Designing a minibinder for Lonsdalea alanyl-tRNA synthetase

The target is an alanyl-tRNA synthetase class IIc N-terminal domain-containing protein from Lonsdalea.

Target sequence: MYDRNRSDSTLYRRDIAVFDKTVFYAESGGQTSDIGCINGNDVIDVQKKLGELFSVRNKKVNVSGVKINTRIIHTFSNDVDFNSGDKVKMKIDWGRRYKIMKHHTLSHFLFHAFNTVLNRYNVDIFLKGCSINEERASYSLTNKITDEQLAEIKNLLR

Starting binder: MKKKYIFDFGGMIIEEEDGNSITFDFKDIDIEDILKLLERMKKDFSEKEYNYLKKEVLKLLKR

Predicted starting complex, target first:
Amino acid sequence: MYDRNRSDSTLYRRDIAVFDKTVFYAESGGQTSDIGCINGNDVIDVQKKLGELFSVRNKKVNVSGVKINTRIIHTFSNDVDFNSGDKVKMKIDWGRRYKIMKHHTLSHFLFHAFNTVLNRYNVDIFLKGCSINEERASYSLTNKITDEQLAEIKNLLR
Amino acid sequence: MKKKYIFDFGGMIIEEEDGNSITFDFKDIDIEDILKLLERMKKDFSEKEYNYLKKEVLKLLKR
């Protein structure tokens, strides 16, 4: 169970905030964000965003490859009852985070088994995309896996 | 049609109809059985990959 008792808050809106320190993991690499609560207010989404952009002649310019003031944006289901400058208590949904961690870790294990079998066919598999949540991990692959190949993978992992 | 494959350790692979997507469902697995499988496959991993995976699986057991 992951808790934090005294983070300094900054509200962007009554339902959007950042904090000086957070226990919430933001969405990254196809893996969904944590959920939980902050001072009893439900957090439904957490995103990592680049900070302020430079403005040149009324146009915002993002400098390629430069990370400027990255922020962890917490979105709440409802307006929150705390204000900027308030100290807050954070609590993640650990059961959900555990399931996400389980899918992430074990998918690496199984993906290695896929590559072990497919090397026998001179096929390299690469990820085109992934989506990881508490219920499943889904991957788009560069190559289809045949029924024969899948049977060999199952036998390897017995 | 979706195809489902269930491993002895309880994990499930679902092959999507397009053939290019695979979904893993590990809701019902016993993590201790995964450790046993990892030890059986130790020589199939590089030392760095094995150490990483073992540490991560042990974290799941401790919670």

All structures and outcomes here are computed predictions, and none has been measured in an experiment.

In the starting binder, Lys27 lies in a loop that grazes the target, while Leu37, in the first helix, rests against the target's Phe109 and Leu157. Do K27D and L37W make this a better binder? No, the prediction is a worse one. The mutant cannot be placed reliably on the target. Tryptophan may be too bulky here, though the charge reversal could also matter. The starting binder remains the best design so far.

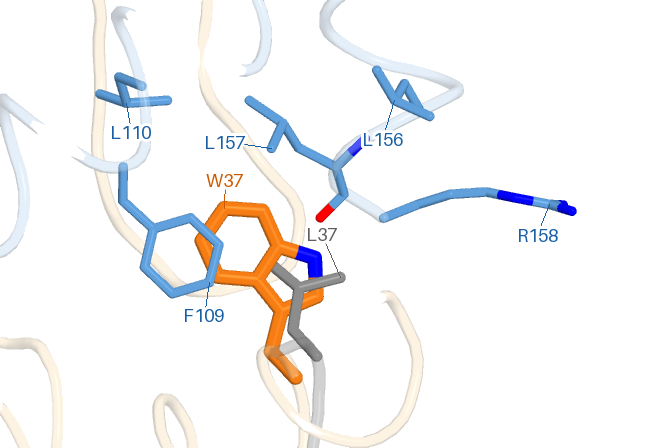
L37W near the target's Phe109 and Leu157, with the old side chain in gray, the new one in orange and target residues in blue. These views use one predicted model apiece and draw its polar contacts as dashes; the text goes by what most predictions agree on, which may be fewer bonds.

The binder's Asn20 forms a backbone hydrogen bond with the target's Leu141, while its Ser21 and Glu56 make only glancing contact. What should we expect from N20T, S21V and E56Q? Predicted binding is about unchanged, and the swaps are dropped. Thr20 adds hydrogen bonds to the target's Asn143, and Gln56 settles against the target's Thr105. These contacts may be worth little, or gains and losses may cancel.

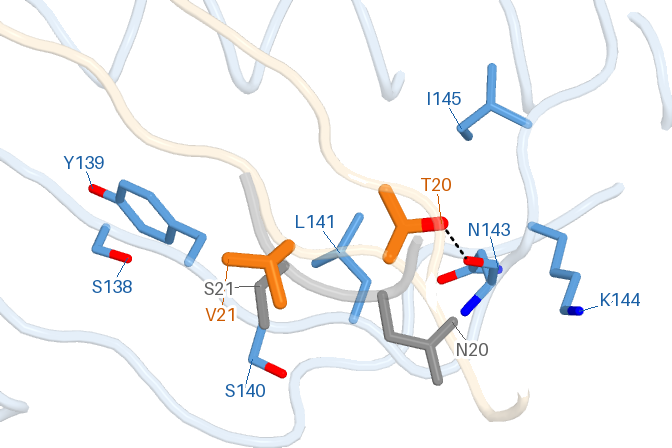
N20T and S21V beside the target's Ser140, Leu141 and Asn143.

Asp25, in the binder's third strand, only brushes the target's His103 and Glu135. Could D25G weaken the interaction? Unlikely; it is predicted to stay similar, and the swap is not kept. The binder shifts, gaining hydrogen bonds to the target's Ser140 and Leu141 while losing polar contacts with the target's Asp147. The trade appears roughly even.

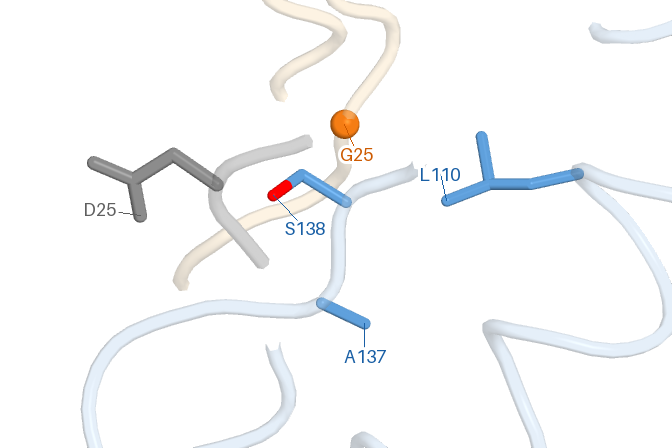
D25G near the target's Leu110, Ala137 and Ser138, with the old binder overlaid on the new pose.

Phe45, in the loop between the binder's helices, touches the target's Phe109 and His112. Is the binder improved by F45W? It appears not; modelled binding hardly changes, so phenylalanine stays. Tryptophan still meets the target's His112 but exchanges Phe109 for Ala113, suggesting that the larger ring merely relocates contact.

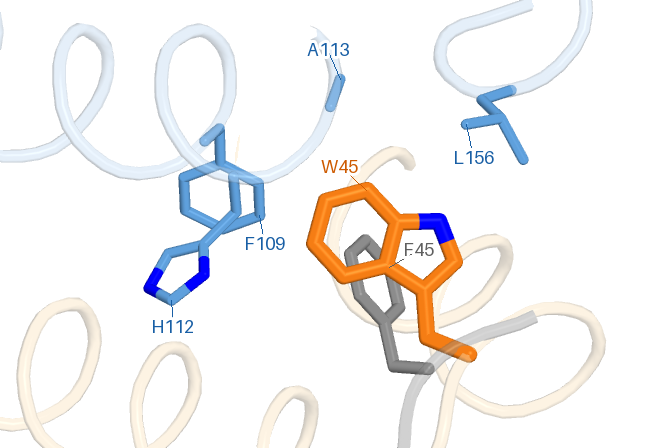
F45W among the target's Phe109, His112 and Ala113, with the old binder overlaid on the new pose.

In the binder's third strand, Ser21 skims the target's Tyr139 and Ser140, and Phe24 sits among the target's Ser107, Leu110, Phe114, Ala137 and Tyr139. Put plainly, do S21V and F24L help or harm binding? They are predicted to help. Val21 now presses against the target's Ser140, while Leu24 touches fewer residues but keeps the backbone bond to the target's Ala137. Valine suits strands, and leucine may fit more comfortably, but neither is tested alone. This mutant becomes the best design so far.

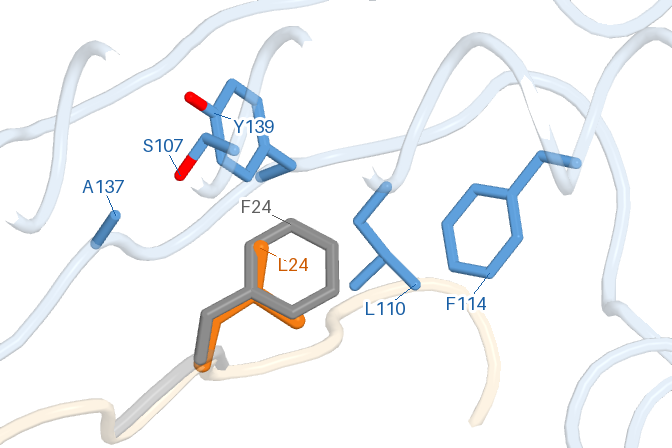
F24L among the target's Ser107, Leu110, Phe114, Ala137 and Tyr139.

The binder's loop residue Phe9 touches the target's Leu157, its strand residue Thr23 hydrogen-bonds to the target's Ser138, and its helix residue Ile34 meets the target's Leu106. Do F9Y, T23L and I34L make a better binder? No, a worse one by prediction, and all are discarded. Tyr9 bonds to the backbone of the target's Leu157 and Leu34 reaches the target's Phe109, but Leu23 loses the hydrogen bond and makes little contact. Removing threonine's hydroxyl is one plausible cost.

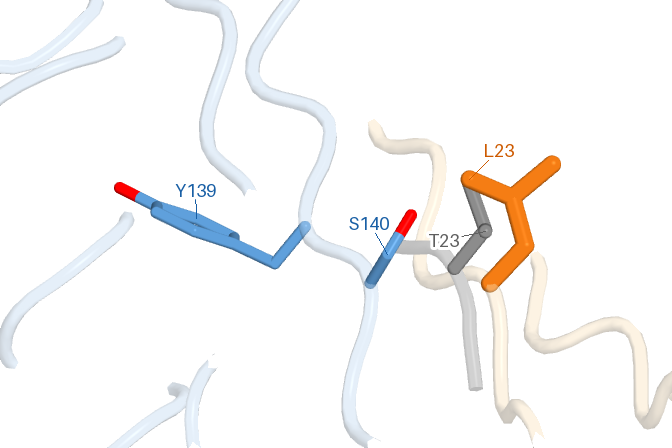
T23L near the target's Tyr139 and Ser140, with the old binder overlaid on the new pose.

The binder's loop residue Asn20 bonds to the target's backbone at Leu141 and Lys144. In the binder's first helix, Ile34 touches the target's Leu106, and Leu35 has no lasting contact. What is the expected outcome of N20T, I34L and L35E? Probably diminished binding, so the mutant is set aside. Thr20 gains bonds to the target's Asn143, Leu34 keeps the same partner, and Glu35 stays off the interface. These contacts do not reveal which swap is responsible.

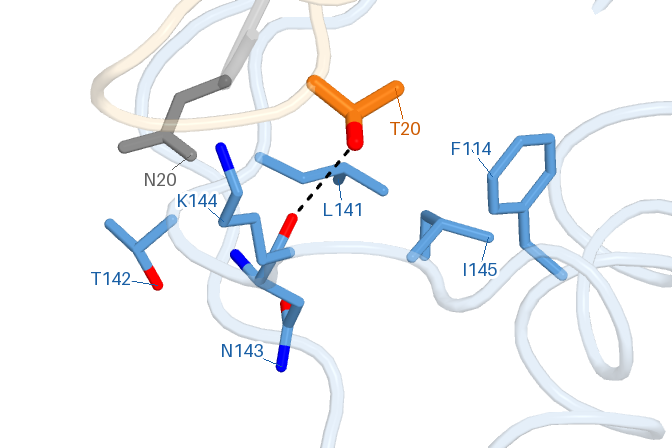
N20T beside the target's Leu141, Asn143, Lys144 and Ile145.

The binder's Asp25 lies at the fringe of the target's His103 and Glu135, and its Glu56, in the second helix, now leans on the target's Thr105. Could D25A and E56Q weaken the interaction? Yes, they are predicted to, and neither is kept. Ala25 meets the target's Arg136 and Gln56 holds its contact, but the salt bridge from the binder's Lys3 to the target's Asp147 disappears. That loss, or the removal of negative charge, may be the cause.

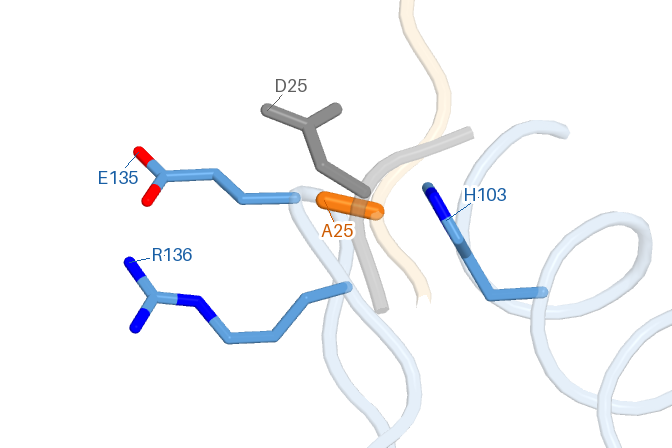
D25A near the target's His103, Glu135 and Arg136.

Glu15, in the binder's second strand, forms a salt bridge with the target's Lys144 but also lies near its negatively charged Asp147. The binder's Phe9 touches the target's Leu157, and its Tyr52 scarcely reaches the target's His104 and His108. Is the binder improved by F9Y, E15V and Y52F? In the model, it appears so. Tyr9 hydrogen-bonds to the backbone of the target's Leu157, Val15 meets the target's Leu150, and Phe52 rests on the target's His108. Exchanging charge repulsion for hydrophobic contact plausibly helps, though the credit cannot be divided. All three swaps join the best design so far.

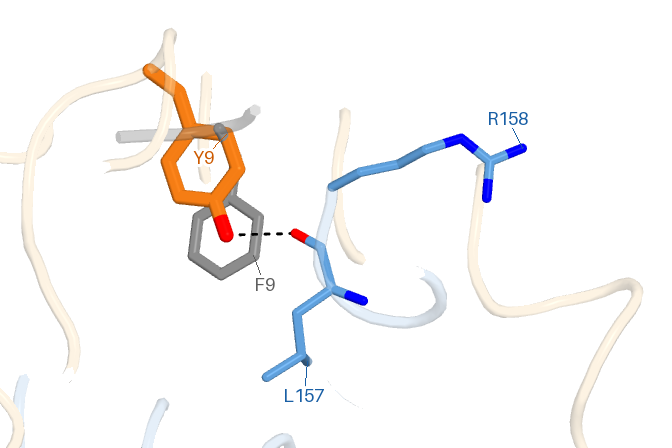
F9Y beside the target's Leu157 and Arg158.

Ile22, in the binder's third strand, nestles against the target's Phe114 and Leu141, while the binder's loop residue Asp28 grazes the target's Lys102. Do I22M and D28Q help or harm? They harm predicted binding greatly and are dropped. Met22 keeps its backbone bond to the target's Tyr139, but its side chain trades Leu141 for Leu110, and Gln28 finds no stable partner. Flexible methionine may support the strand less well than isoleucine, which branches next to the backbone.

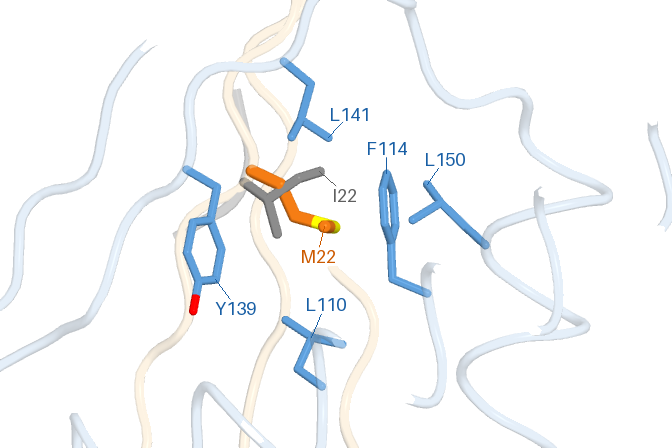
I22M among the target's Leu110, Phe114, Tyr139 and Leu141.

The binder's Leu24 lies against the target's Leu106, Leu110 and Tyr139, and its Asp28 remains at the edge of the interface. Do L24E and D28L make a better binder? No, the prediction is a far worse one, and the mutant is discarded. No dependable bound arrangement emerges, so there are no new contacts to read. Putting a charge into a hydrophobic patch is the likelier cost, although it is not isolated.

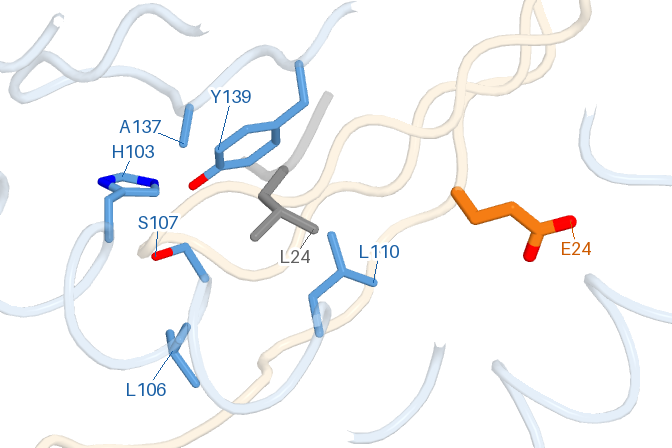
L24E near the target's Leu106, Leu110 and Tyr139, with the mutant overlaid on the earlier design's pose.

The binder's Val15 touches the target's Leu150, and its Ile22 touches the target's Phe114 and Leu141. What should we expect from V15A and I22L? Predicted binding is much diminished, so neither stays. Ala15 no longer reaches the target, and Leu22 trades the target's Phe114 for Leu110. Like methionine, leucine gives up one of isoleucine's partners, which suggests that shape matters here, though shortening Val15 may contribute too.

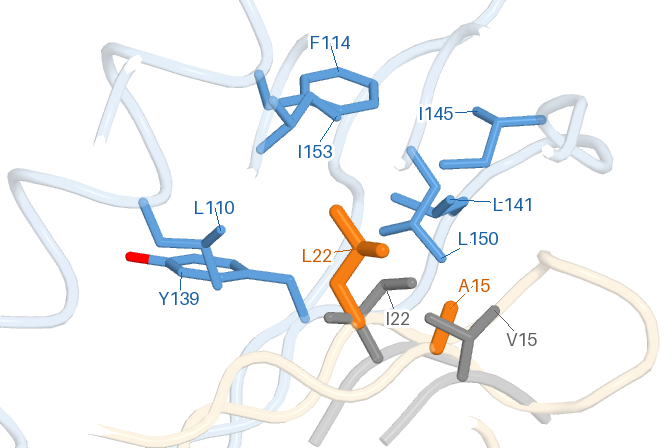
I22L and V15A near the target's Leu110, Phe114, Leu141 and Leu150.

In the binder's helices, Leu37 contacts the target's Phe109 and Leu157, and Glu49 contacts the target's His112. Could L37D and E49V weaken the interaction? Yes, weaker binding is expected, and the mutant is set aside. Val49 keeps its contact, while Asp37 abandons the hydrophobic partners for a salt bridge with the target's Arg158. The bridge probably does not repay the lost packing, and aspartate is also a poor helix former.

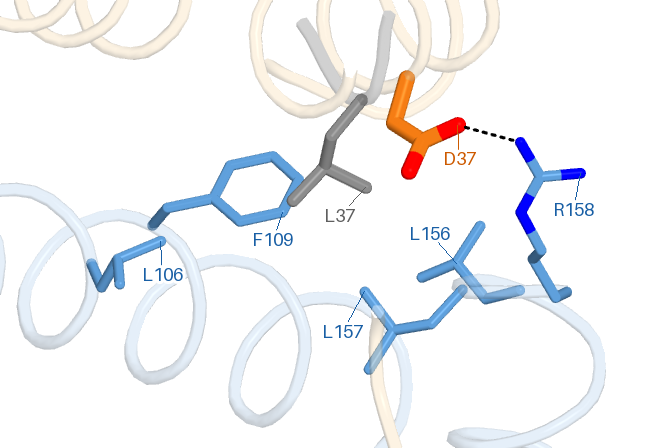
L37D among the target's Phe109, Leu157 and Arg158.

The binder's loop residue Phe26 covers the target's Leu106, and its Val57, in the second helix, touches the target's Phe109. Is the binder improved by F26Y and V57N? It appears not; computed binding worsens sharply, and both are dropped. Tyr26 keeps the old contacts, while Asn57 leaves the target's Phe109 to hydrogen-bond with its Thr105. Each swap brings a polar group to a greasy surface, where shedding water may be costly.

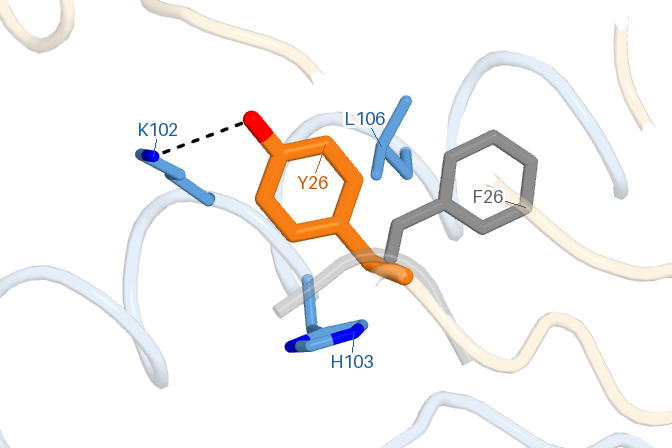
F26Y beside the target's Lys102, His103 and Leu106.

In the best design so far, Ile34 leans on the target's Lys102. Plainly, does I34L alone help or harm? It harms predicted binding, so isoleucine stays. Leu34 touches the target's Leu106 instead, and some distant packing against the target's Lys144 and Ser138 is lost. The contacts offer no clear reason, but this swap may have contributed to the decline of the earlier mutants that carried it.

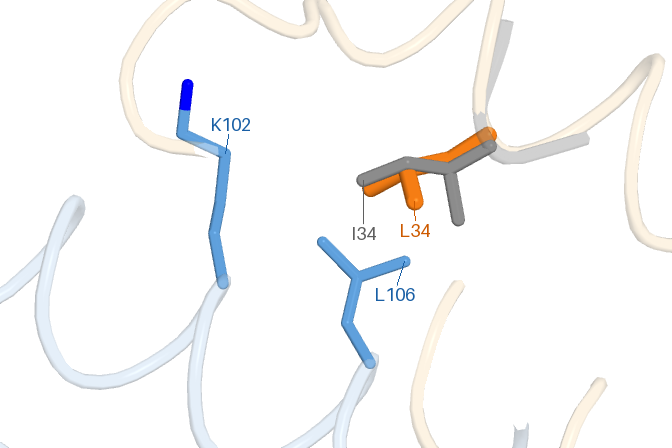
I34L beside the target's Lys102 and Leu106.

The binder's Asn20 pairs with the backbone of the target's Leu141 and lies against the target's Lys144. Does N20T alone make a better binder? No, it is predicted to make a far worse one and is discarded. Thr20 keeps the backbone bond but loses the packing, and the binder's Tyr9 loses its hydrogen bond to the target. Asparagine can adopt loop shapes that threonine resists. Since an earlier mutant carried N20T without a net loss, any such penalty seems to depend on the surrounding sequence.

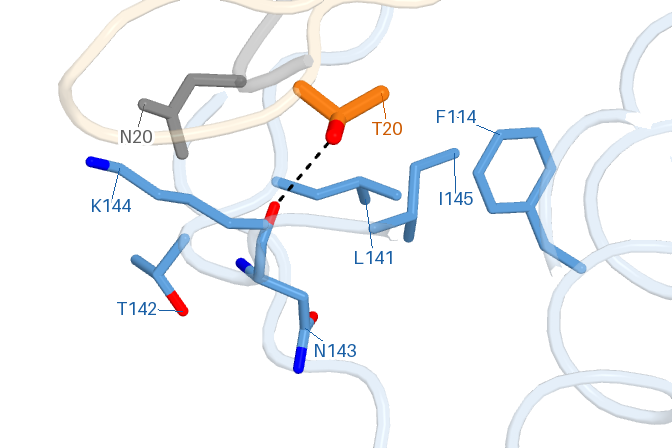
N20T near the target's Leu141, Asn143 and Lys144.

Along the binder's first helix, Ile31 brushes the target's Tyr98, Ile34 meets the target's Lys102, and Leu37 touches the target's Phe109 and Leu157. What is the expected outcome of I31W, I34F and L37F? Probably greatly diminished binding, and none is kept. The mutant's position on the target is too uncertain to interpret. So many large rings on one helix face may crowd the interface or disturb the binder's fold.

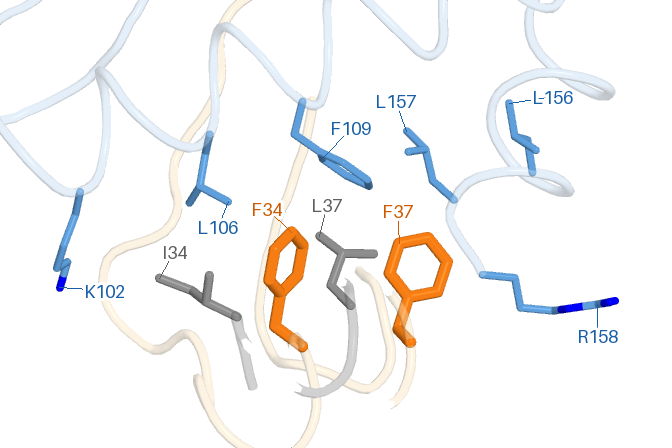
L37F and I34F near the target's Lys102, Leu106, Phe109 and Leu157.

The binder's Phe45 now rests on the target's His112 and Ala113. Could F45L weaken the interaction? Unlikely; it is predicted to strengthen it, and the swap is kept. Leu45 retains only the contact with the target's His112, and elsewhere the binder's Lys27 reaches the target's Lys99. Since tryptophan brought no gain, this loop may have no need of a ring, but the contacts do not fully explain the improvement.

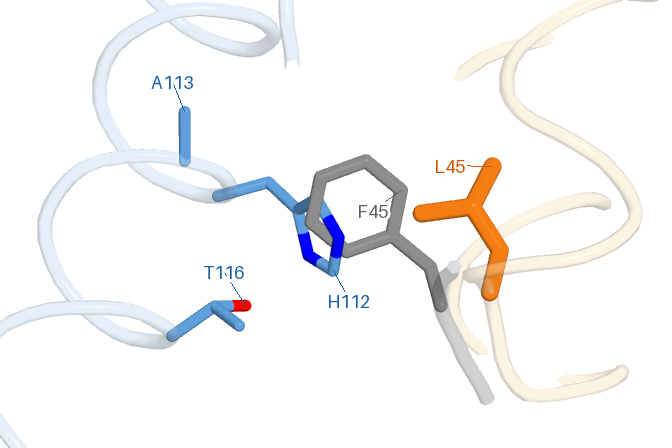
F45L beside the target's His112, Ala113 and Thr116.

This last mutant is the best design overall. It carries F9Y, E15V, S21V, F24L, F45L and Y52F, has a confidently modelled interface, and is predicted to be a far better binder than the starting one.

Final binder: MKKKYIFDYGGMIIVEEDGNVITLDFKDIDIEDILKLLERMKKDLSEKEYNFLKKEVLKLLKR

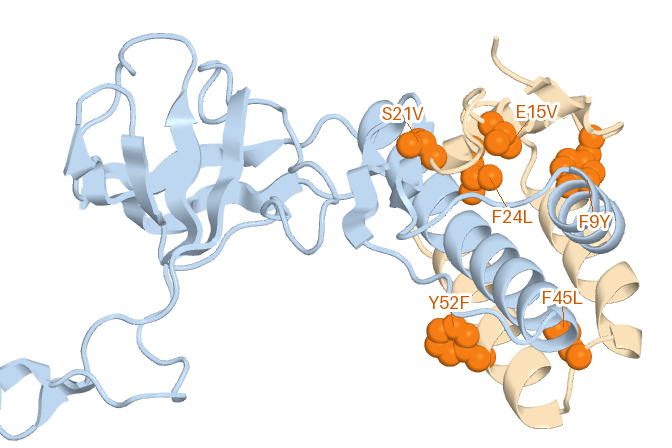
The whole final complex, with the target in pale blue, the binder in pale orange and the side chains that differ from the start as orange spheres.

What, then, does this target want? The predictions favor a binder strand and adjoining loop that pair with the target's backbone at Ala137, Tyr139 and Leu141. Along that stretch of the binder they favor Asn20, the strand-forming Val21 and Ile22, the hydroxyl of Thr23 facing the target's Ser138, and a hydrophobic Leu24 against the target's Leu110. Of these, only position 20 is tested alone.

They also favor nonpolar cover for the target's Leu106 and Phe109, supplied by the binder's Phe26, Ile34, Leu37 and Val57, with the untested Leu38, Met41 and Leu53 alongside. Leucine does better than an aromatic at binder position 45. As a group, the binder's Tyr9, Val15 and Phe52 are preferred, offering a hydrogen bond to the target's Leu157, an uncharged contact with its Leu150 and a ring against its His108.

The predictions argue against charged or polar groups at the hydrophobic positions and against bulky rings along the binder's first helix, although that evidence comes from combined swaps. They also counsel care with mild-looking changes, since I34L and N20T each lower predicted binding on their own.